# Tuning a nanobody against a DUF4354 protein

The surface this nanobody covered was a patchwork of strands, short helical stretches and loops, with greasy side chains lying beside charged ones. It belonged to the target, a DUF4354 domain-containing protein from Enterobacterales. Every structure and binding outcome here was computed, and none was measured.

Target sequence: MRNLLTKGICLALALSAAGTAQAVEKESHGDKFTGITIFAQKESQGSQWNSVTGEAKYMVSYKVTLDNASGKSIEPGKDNKICFFLFDKTGKTFMSTGIQLEMLKKYEPRDNRTGEVYFASSNPDVLNMPFVRFGMGKDCIN

Starting nanobody: DVQLQESGGGLVQAGGSLRLSCAASGSILRLAEVGWWRQAPGKEREFVARITSIGDTQLADSVKGRFTISIDSAENTLALQMNRLKPEDTAVYYCFARGFNDYWGQGTQVTVSS

Modelled complex:
Amino acid sequence: MRNLLTKGICLALALSAAGTAQAVEKESHGDKFTGITIFAQKESQGSQWNSVTGEAKYMVSYKVTLDNASGKSIEPGKDNKICFFLFDKTGKTFMSTGIQLEMLKKYEPRDNRTGEVYFASSNPDVLNMPFVRFGMGKDCIN
Amino acid sequence: DVQLQESGGGLVQAGGSLRLSCAASGSILRLAEVGWWRQAPGKEREFVARITSIGDTQLADSVKGRFTISIDSAENTLALQMNRLKPEDTAVYYCFARGFNDYWGQGTQVTVSS
Repeated sequence: MRNLLTKGICLALALSAAGTAQAVEKESHGDKFTGITIFAQKESQGSQWNSVTGEAKYMVSYKVTLDNASGKSIEPGKDNKICFFLFDKTGKTFMSTGIQLEMLKKYEPRDNRTGEVYFASSNPDVLNMPFVRFGMGKDCIN
Repeated sequence: DVQLQESGGGLVQAGGSLRLSCAASGSILRLAEVGWWRQAPGKEREFVARITSIGDTQLADSVKGRFTISIDSAENTLALQMNRLKPEDTAVYYCFARGFNDYWGQGTQVTVSS
């Protein structure tokens, strides 16, 4: 089952959202994270200029709901990291640089939880990515 | 905005223990990273410990095995347990938090006498 653009991540719905351009997220595709669904909506964006280093940093936050209908617990931690990716059709990705700590607590079966996820990069493309997906374990290795 | 206030600093003999606390004005669990940094006189501020957004704790090499960082979510505080203190641990200790922005406490003095 391939589903880069399936339920839960909907390009058309994201483009029809309010006055902020937002990606609306799809369900996890089924073979790796069966029963785990995310919904994400872009919440804030900004940039900072560091006058000491001369660098710009671009930042975006998403409100993300992780819904665990997998029938199994998810226990984020040192041995089971979780992460989120912004991505587009060309395969460009940005991994999350911050996840609200509340999102990192154990998920029992049928838990869902909403929290903020942050993405930061020197590449301004981070501000305009259309899709968000969940990652776990070795997906989250830099 | 999140305001951070440290407590628990003071004077302690080498080999002793001290526990620092950091109270936050908003829920610590809504932050993406929380931690401790320290600054000794004449030195740059240096990393001590943090709880990261990927769900693990990280400690500076100089404090591994001696310091422990934890969150008490019921009290909404970040703690740093410091054991087997050395004179080299003498510094102002700062609570640090990261959400969309970075936040710093005012610092608390820890002095370890020989």

Positions are numbered sequentially along each chain, without an antibody numbering scheme. At the start, the binder's CDR1 loop made backbone hydrogen bonds with target Q100, L101 and E102. CDR2 lay against target K81, G98 and I99, while F100 in CDR3 rested on strands that included target M59, V60 and Y118.

At each step, a script made one mutation in the incumbent, the best design so far.

## 1. R to N at position 30

With R to N at position 30, the binder's predicted grip on the target was looser than before. In CDR1, R30 had leaned against target Q100 and hydrogen-bonded to it through the backbone. Asparagine is shorter and uncharged, so it may have been a poor match near the acidic target E102. The variant could not be placed reliably, which left that idea unconfirmed, and R30 stayed.

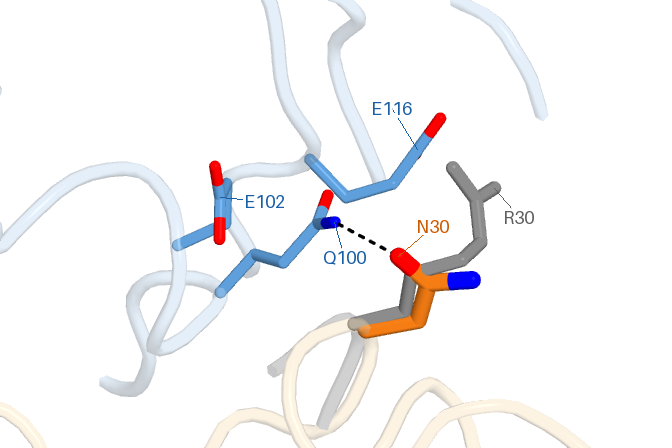
R to N at binder position 30 near target Q100, E102 and E116, with the old side chain gray, the new one orange and target residues blue. In every panel, a dashed line is a polar contact in that particular model; the text follows the consensus of the predictions, so the two can differ.

## 2. R to K at position 30

Versus the incumbent, R to K at position 30 was predicted to bind better. Lysine kept the backbone hydrogen bond to target Q100 and exchanged arginine's packing there for a salt bridge with target E102. Both residues are positive, so the gain probably came from how lysine's flexible chain placed its charge. K30 was carried forward.

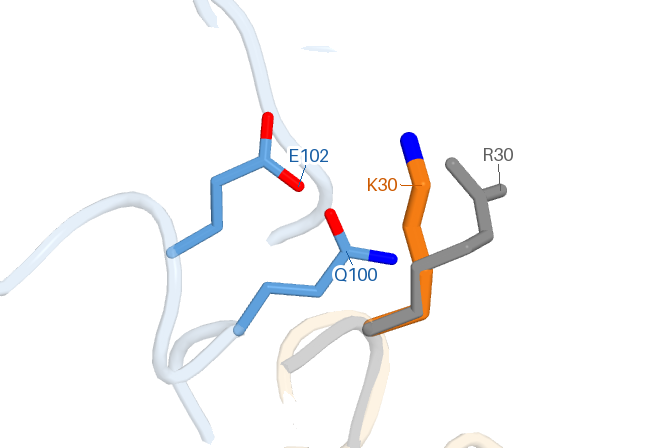
R to K at binder position 30 beside target Q100 and E102, with the old binder laid onto the new pose.

## 3. F to Y at position 100

The model said that F to Y at position 100 weakened the interface. The binder's F100 had covered target Q45, M59, V60, S61 and Y118. Tyrosine adds a hydroxyl that needs room and a polar partner, which could be awkward on this partly greasy patch. No trustworthy pose emerged to show what happened, and the incumbent kept F100.

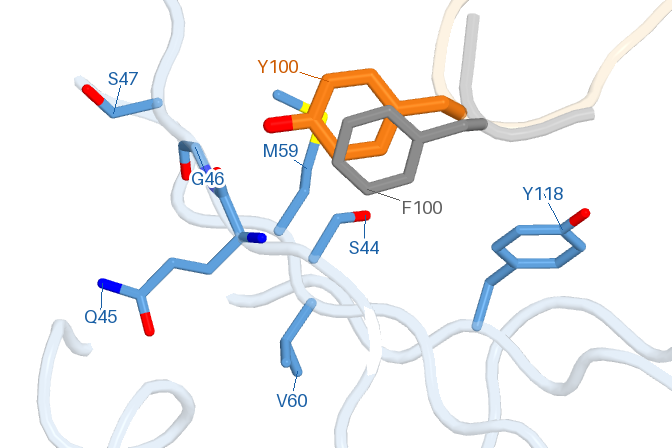
F to Y at binder position 100, with target S44, Q45, G46, S47, M59, V60 and Y118.

## 4. S to K at position 53

For the mutant with S to K at position 53, predicted binding was sharply diminished. The small S53 of CDR2 had sat against target G98 and I99. A long, charged lysine may not have fitted there, although the variant's placement was too uncertain to tell. Serine remained.

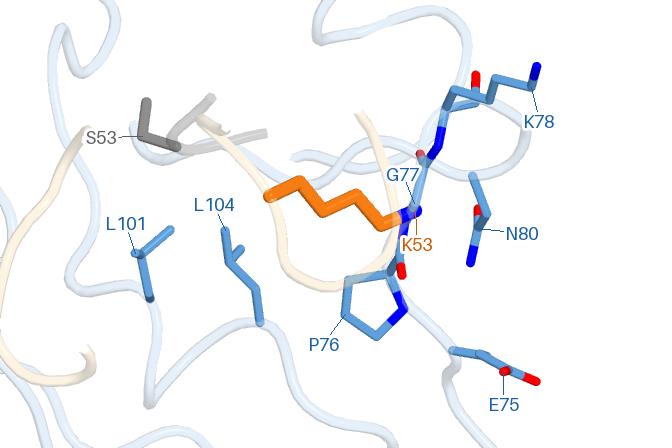
S to K at binder position 53, laid onto the earlier design's pose, near target residues including P76, G77, K78, L101 and L104.

## 5. L to F at position 31

Once the binder acquired L to F at position 31, the complex was expected to be much more stable. The contacts did not explain this. Both residues made the same backbone-to-backbone hydrogen bond with target L101, and the salt bridge from binder K30 to target E102 actually disappeared. Perhaps the ring supported CDR1 from within the nanobody. F31 joined K30 in the incumbent.

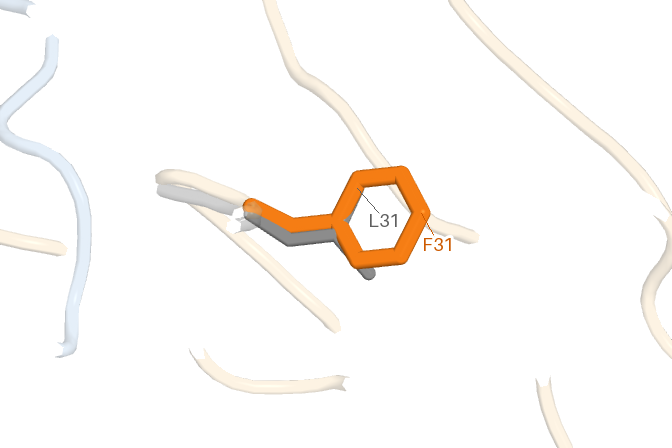
L to F at binder position 31, with no target residue close enough to be drawn.

## 6. G to R at position 99

After G to R at position 99, the modelled grip was about as tight as before. This CDR3 position only grazed target Y118, whether it held glycine or arginine. The large side chain apparently found room without finding a useful partner, and the incumbent retained G99.

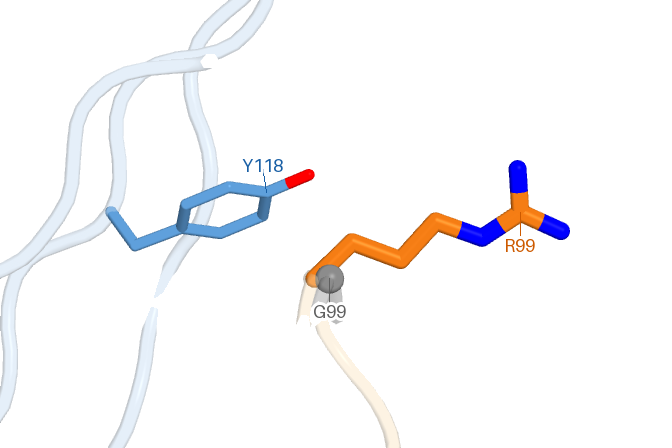
G to R at binder position 99 near target Y118, with the old binder laid onto the new pose.

## 7. F to Y at position 31

Compared with the incumbent, F to Y at position 31 was predicted to bind about equally well. The backbone bond to target L101 survived, though neighboring K30 lost its own to target Q100. The tie suggested that the aromatic ring was the useful feature and the hydroxyl added little. F31 stayed.

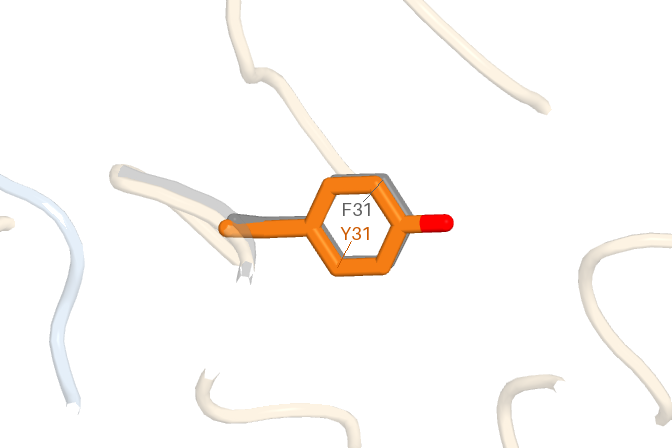
F to Y at binder position 31, where no target residue lies near enough to appear.

## 8. R to D at position 98

According to the model, R to D at position 98 greatly weakened the interface. R98 in CDR3 had made no consistent contact with the target, and the aspartate variant had no dependable pose, so contacts offered no explanation. Reversing the charge may have disturbed the loop that presents the binder's F100. R98 was kept.

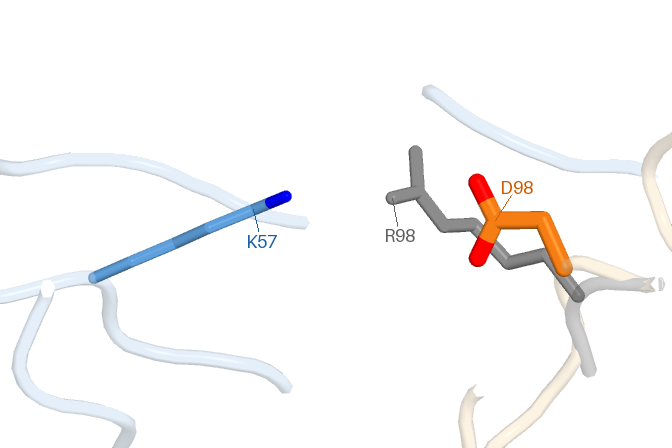
R to D at binder position 98 near target K57, with the variant laid onto the earlier design's pose.

## 9. D to E at position 56

In the mutant carrying D to E at position 56, predicted binding was roughly preserved. Both acids made only glancing contact from CDR2 with target K78. Glutamate kept the negative charge near that lysine, and its extra length seemed to buy nothing. The incumbent held on to D56.

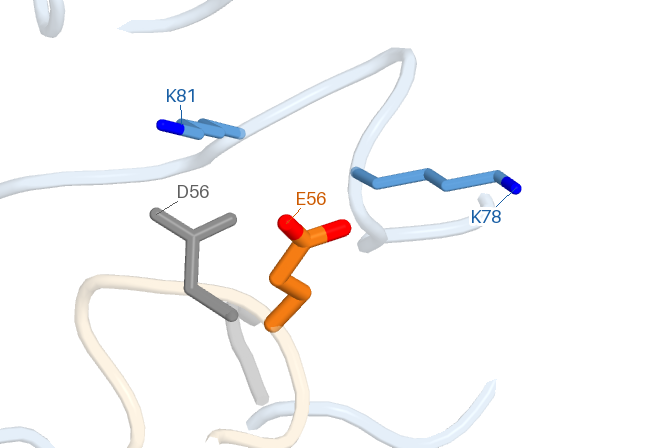
D to E at binder position 56, alongside target K78 and K81.

## 10. T to I at position 52

Given T to I at position 52, the complex was predicted to be far more stable. Like threonine, isoleucine only brushed target L101 and L104. The changes came nearby in CDR2, where binder I54 settled against target L104 and binder S53 lost its contact with target I99. Replacing a hydroxyl with hydrocarbon may have suited the leucines and reseated the loop. I52 entered the incumbent.

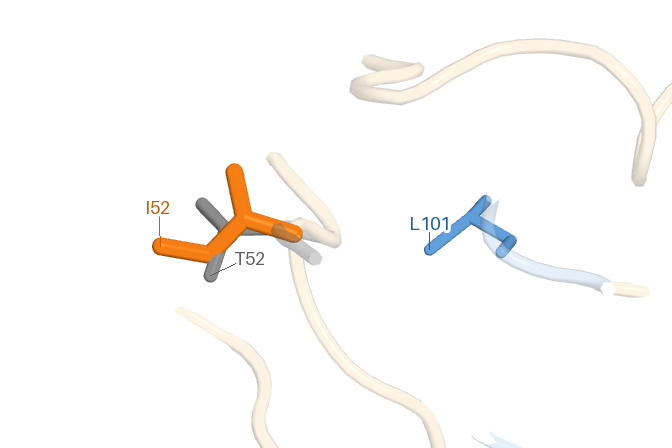
T to I at binder position 52 near target L101, with the old binder laid onto the new pose.

## 11. D to K at position 56

With D to K at position 56, the computed grip was much looser. In the current incumbent, D56 rested against target K78. Lysine held no lasting contact with the target, and new packing between binder K30 and target Q100 did not compensate. Since glutamate had been tolerated, repulsion between like charges was a plausible cause. D56 stayed.

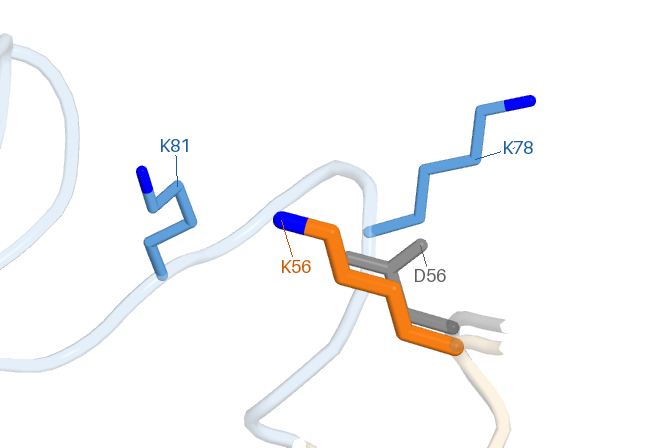
D to K at binder position 56, alongside target K78 and K81.

## 12. K to I at position 30

Against the incumbent, K to I at position 30 was predicted to bind worse. The backbone hydrogen bond to target Q100 persisted, so the contacts did not account for the drop. Taken with the asparagine result, it suggested that a long, positive side chain suited the area around target E102, even without a salt bridge. K30 remained.

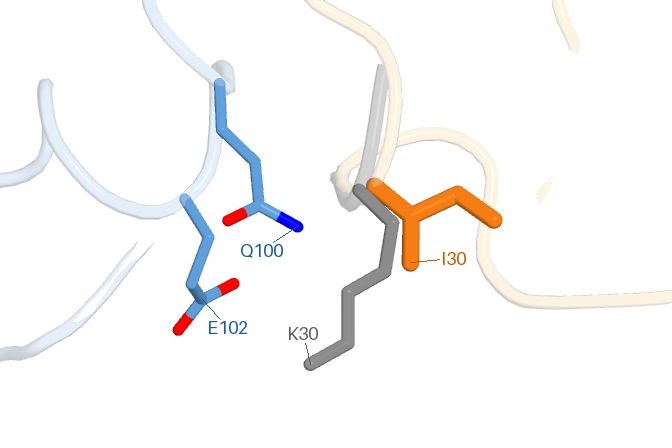
K to I at binder position 30, beside target Q100 and E102.

## 13. F to M at position 100

The model indicated that F to M at position 100 left the interface about as strong. Methionine kept contact with target Q45, M59, V60 and Y118, while giving up S44 and S61. Its long, flexible, nonpolar chain apparently covered enough of the patch to stand in for the ring. With no gain, F100 stayed.

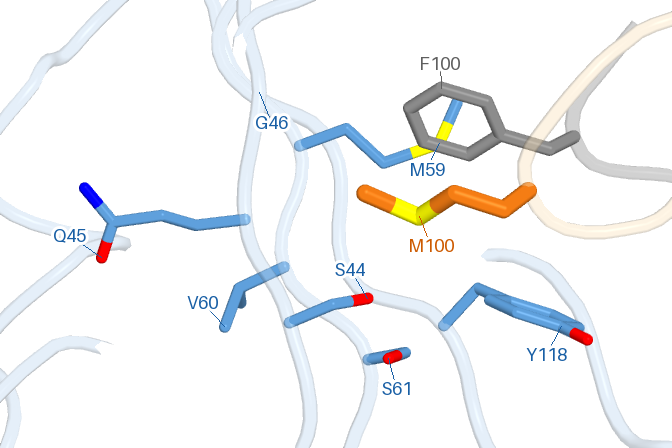
F to M at binder position 100, among target S44, Q45, G46, M59, V60, S61 and Y118.

## 14. F to L at position 100

For the mutant with F to L at position 100, modelled binding was diminished. Leucine still met target M59, V60 and Y118, but lost S44, S61 and also Q45, which methionine had retained. Being greasy was seemingly not enough, and the shorter, branched chain probably lacked the reach. The incumbent kept phenylalanine.

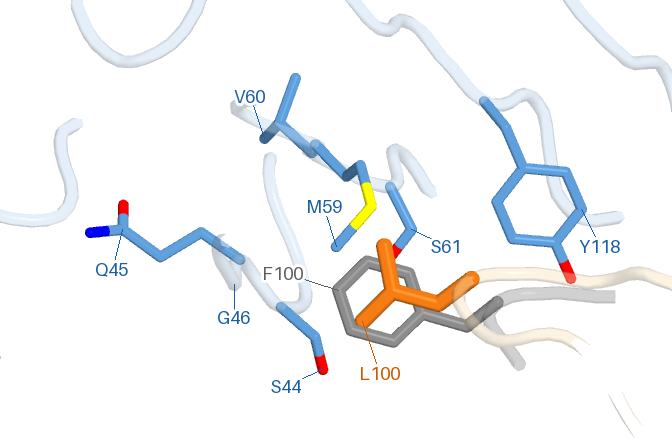
F to L at binder position 100, among target S44, Q45, G46, M59, V60, S61 and Y118.

## 15. F to Y at position 100

When the binder acquired F to Y at position 100, now alongside F31 and I52, the complex was expected to be less stable. This time there was a pose to inspect. Tyrosine lay against target S44, M59, S61 and Y118 and hydrogen-bonded to the backbone of Q45 and G46, but it lost phenylalanine's packing with Q45 and V60. The new bonds apparently did not repay that loss and the cost of taking a hydroxyl out of water. F100 remained.

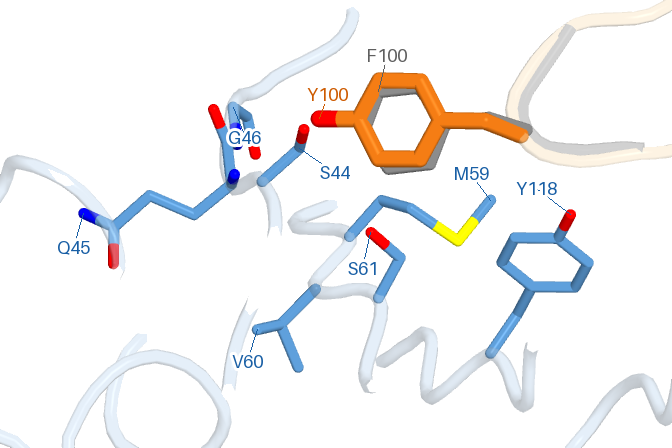
F to Y at binder position 100, among target S44, Q45, G46, M59, V60, S61 and Y118.

## What this target wants from a binder

The best design combined R to K at position 30, L to F at position 31 and T to I at position 52. It had a confidently modelled interface and was predicted to bind far better than the starting nanobody.

Final nanobody: DVQLQESGGGLVQAGGSLRLSCAASGSILKFAEVGWWRQAPGKEREFVARIISIGDTQLADSVKGRFTISIDSAENTLALQMNRLKPEDTAVYYCFARGFNDYWGQGTQVTVSS

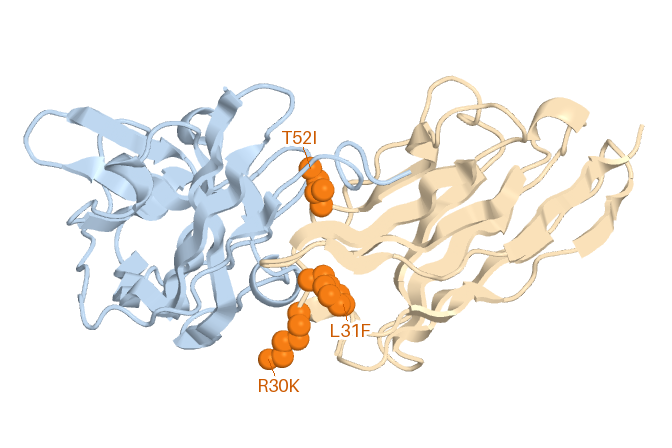
The final complex, with the target pale blue, the binder pale orange and the side chains that differ from the start as orange spheres.

The predictions favored a CDR1 whose backbone, at binder positions 29 to 31, bonded to target Q100, L101 and E102, with binder A32 against target G98, I99 and Y118. Lysine did best at position 30, and an aromatic ring at position 31.

In CDR2, they favored nonpolar isoleucine at position 52, with I54 against target L104, the small serine kept at position 53, and an acid at position 56 facing target K78. In CDR3, position 100 needed a nonpolar side chain with reach, phenylalanine or methionine, spanning target Q45, M59, V60 and Y118.

The predictions argued against asparagine or isoleucine at binder position 30 and leucine or tyrosine at position 100. Most strongly, they argued against lysine at position 53 or 56 and aspartate in place of R98, even though that arginine had no steady contact with the target.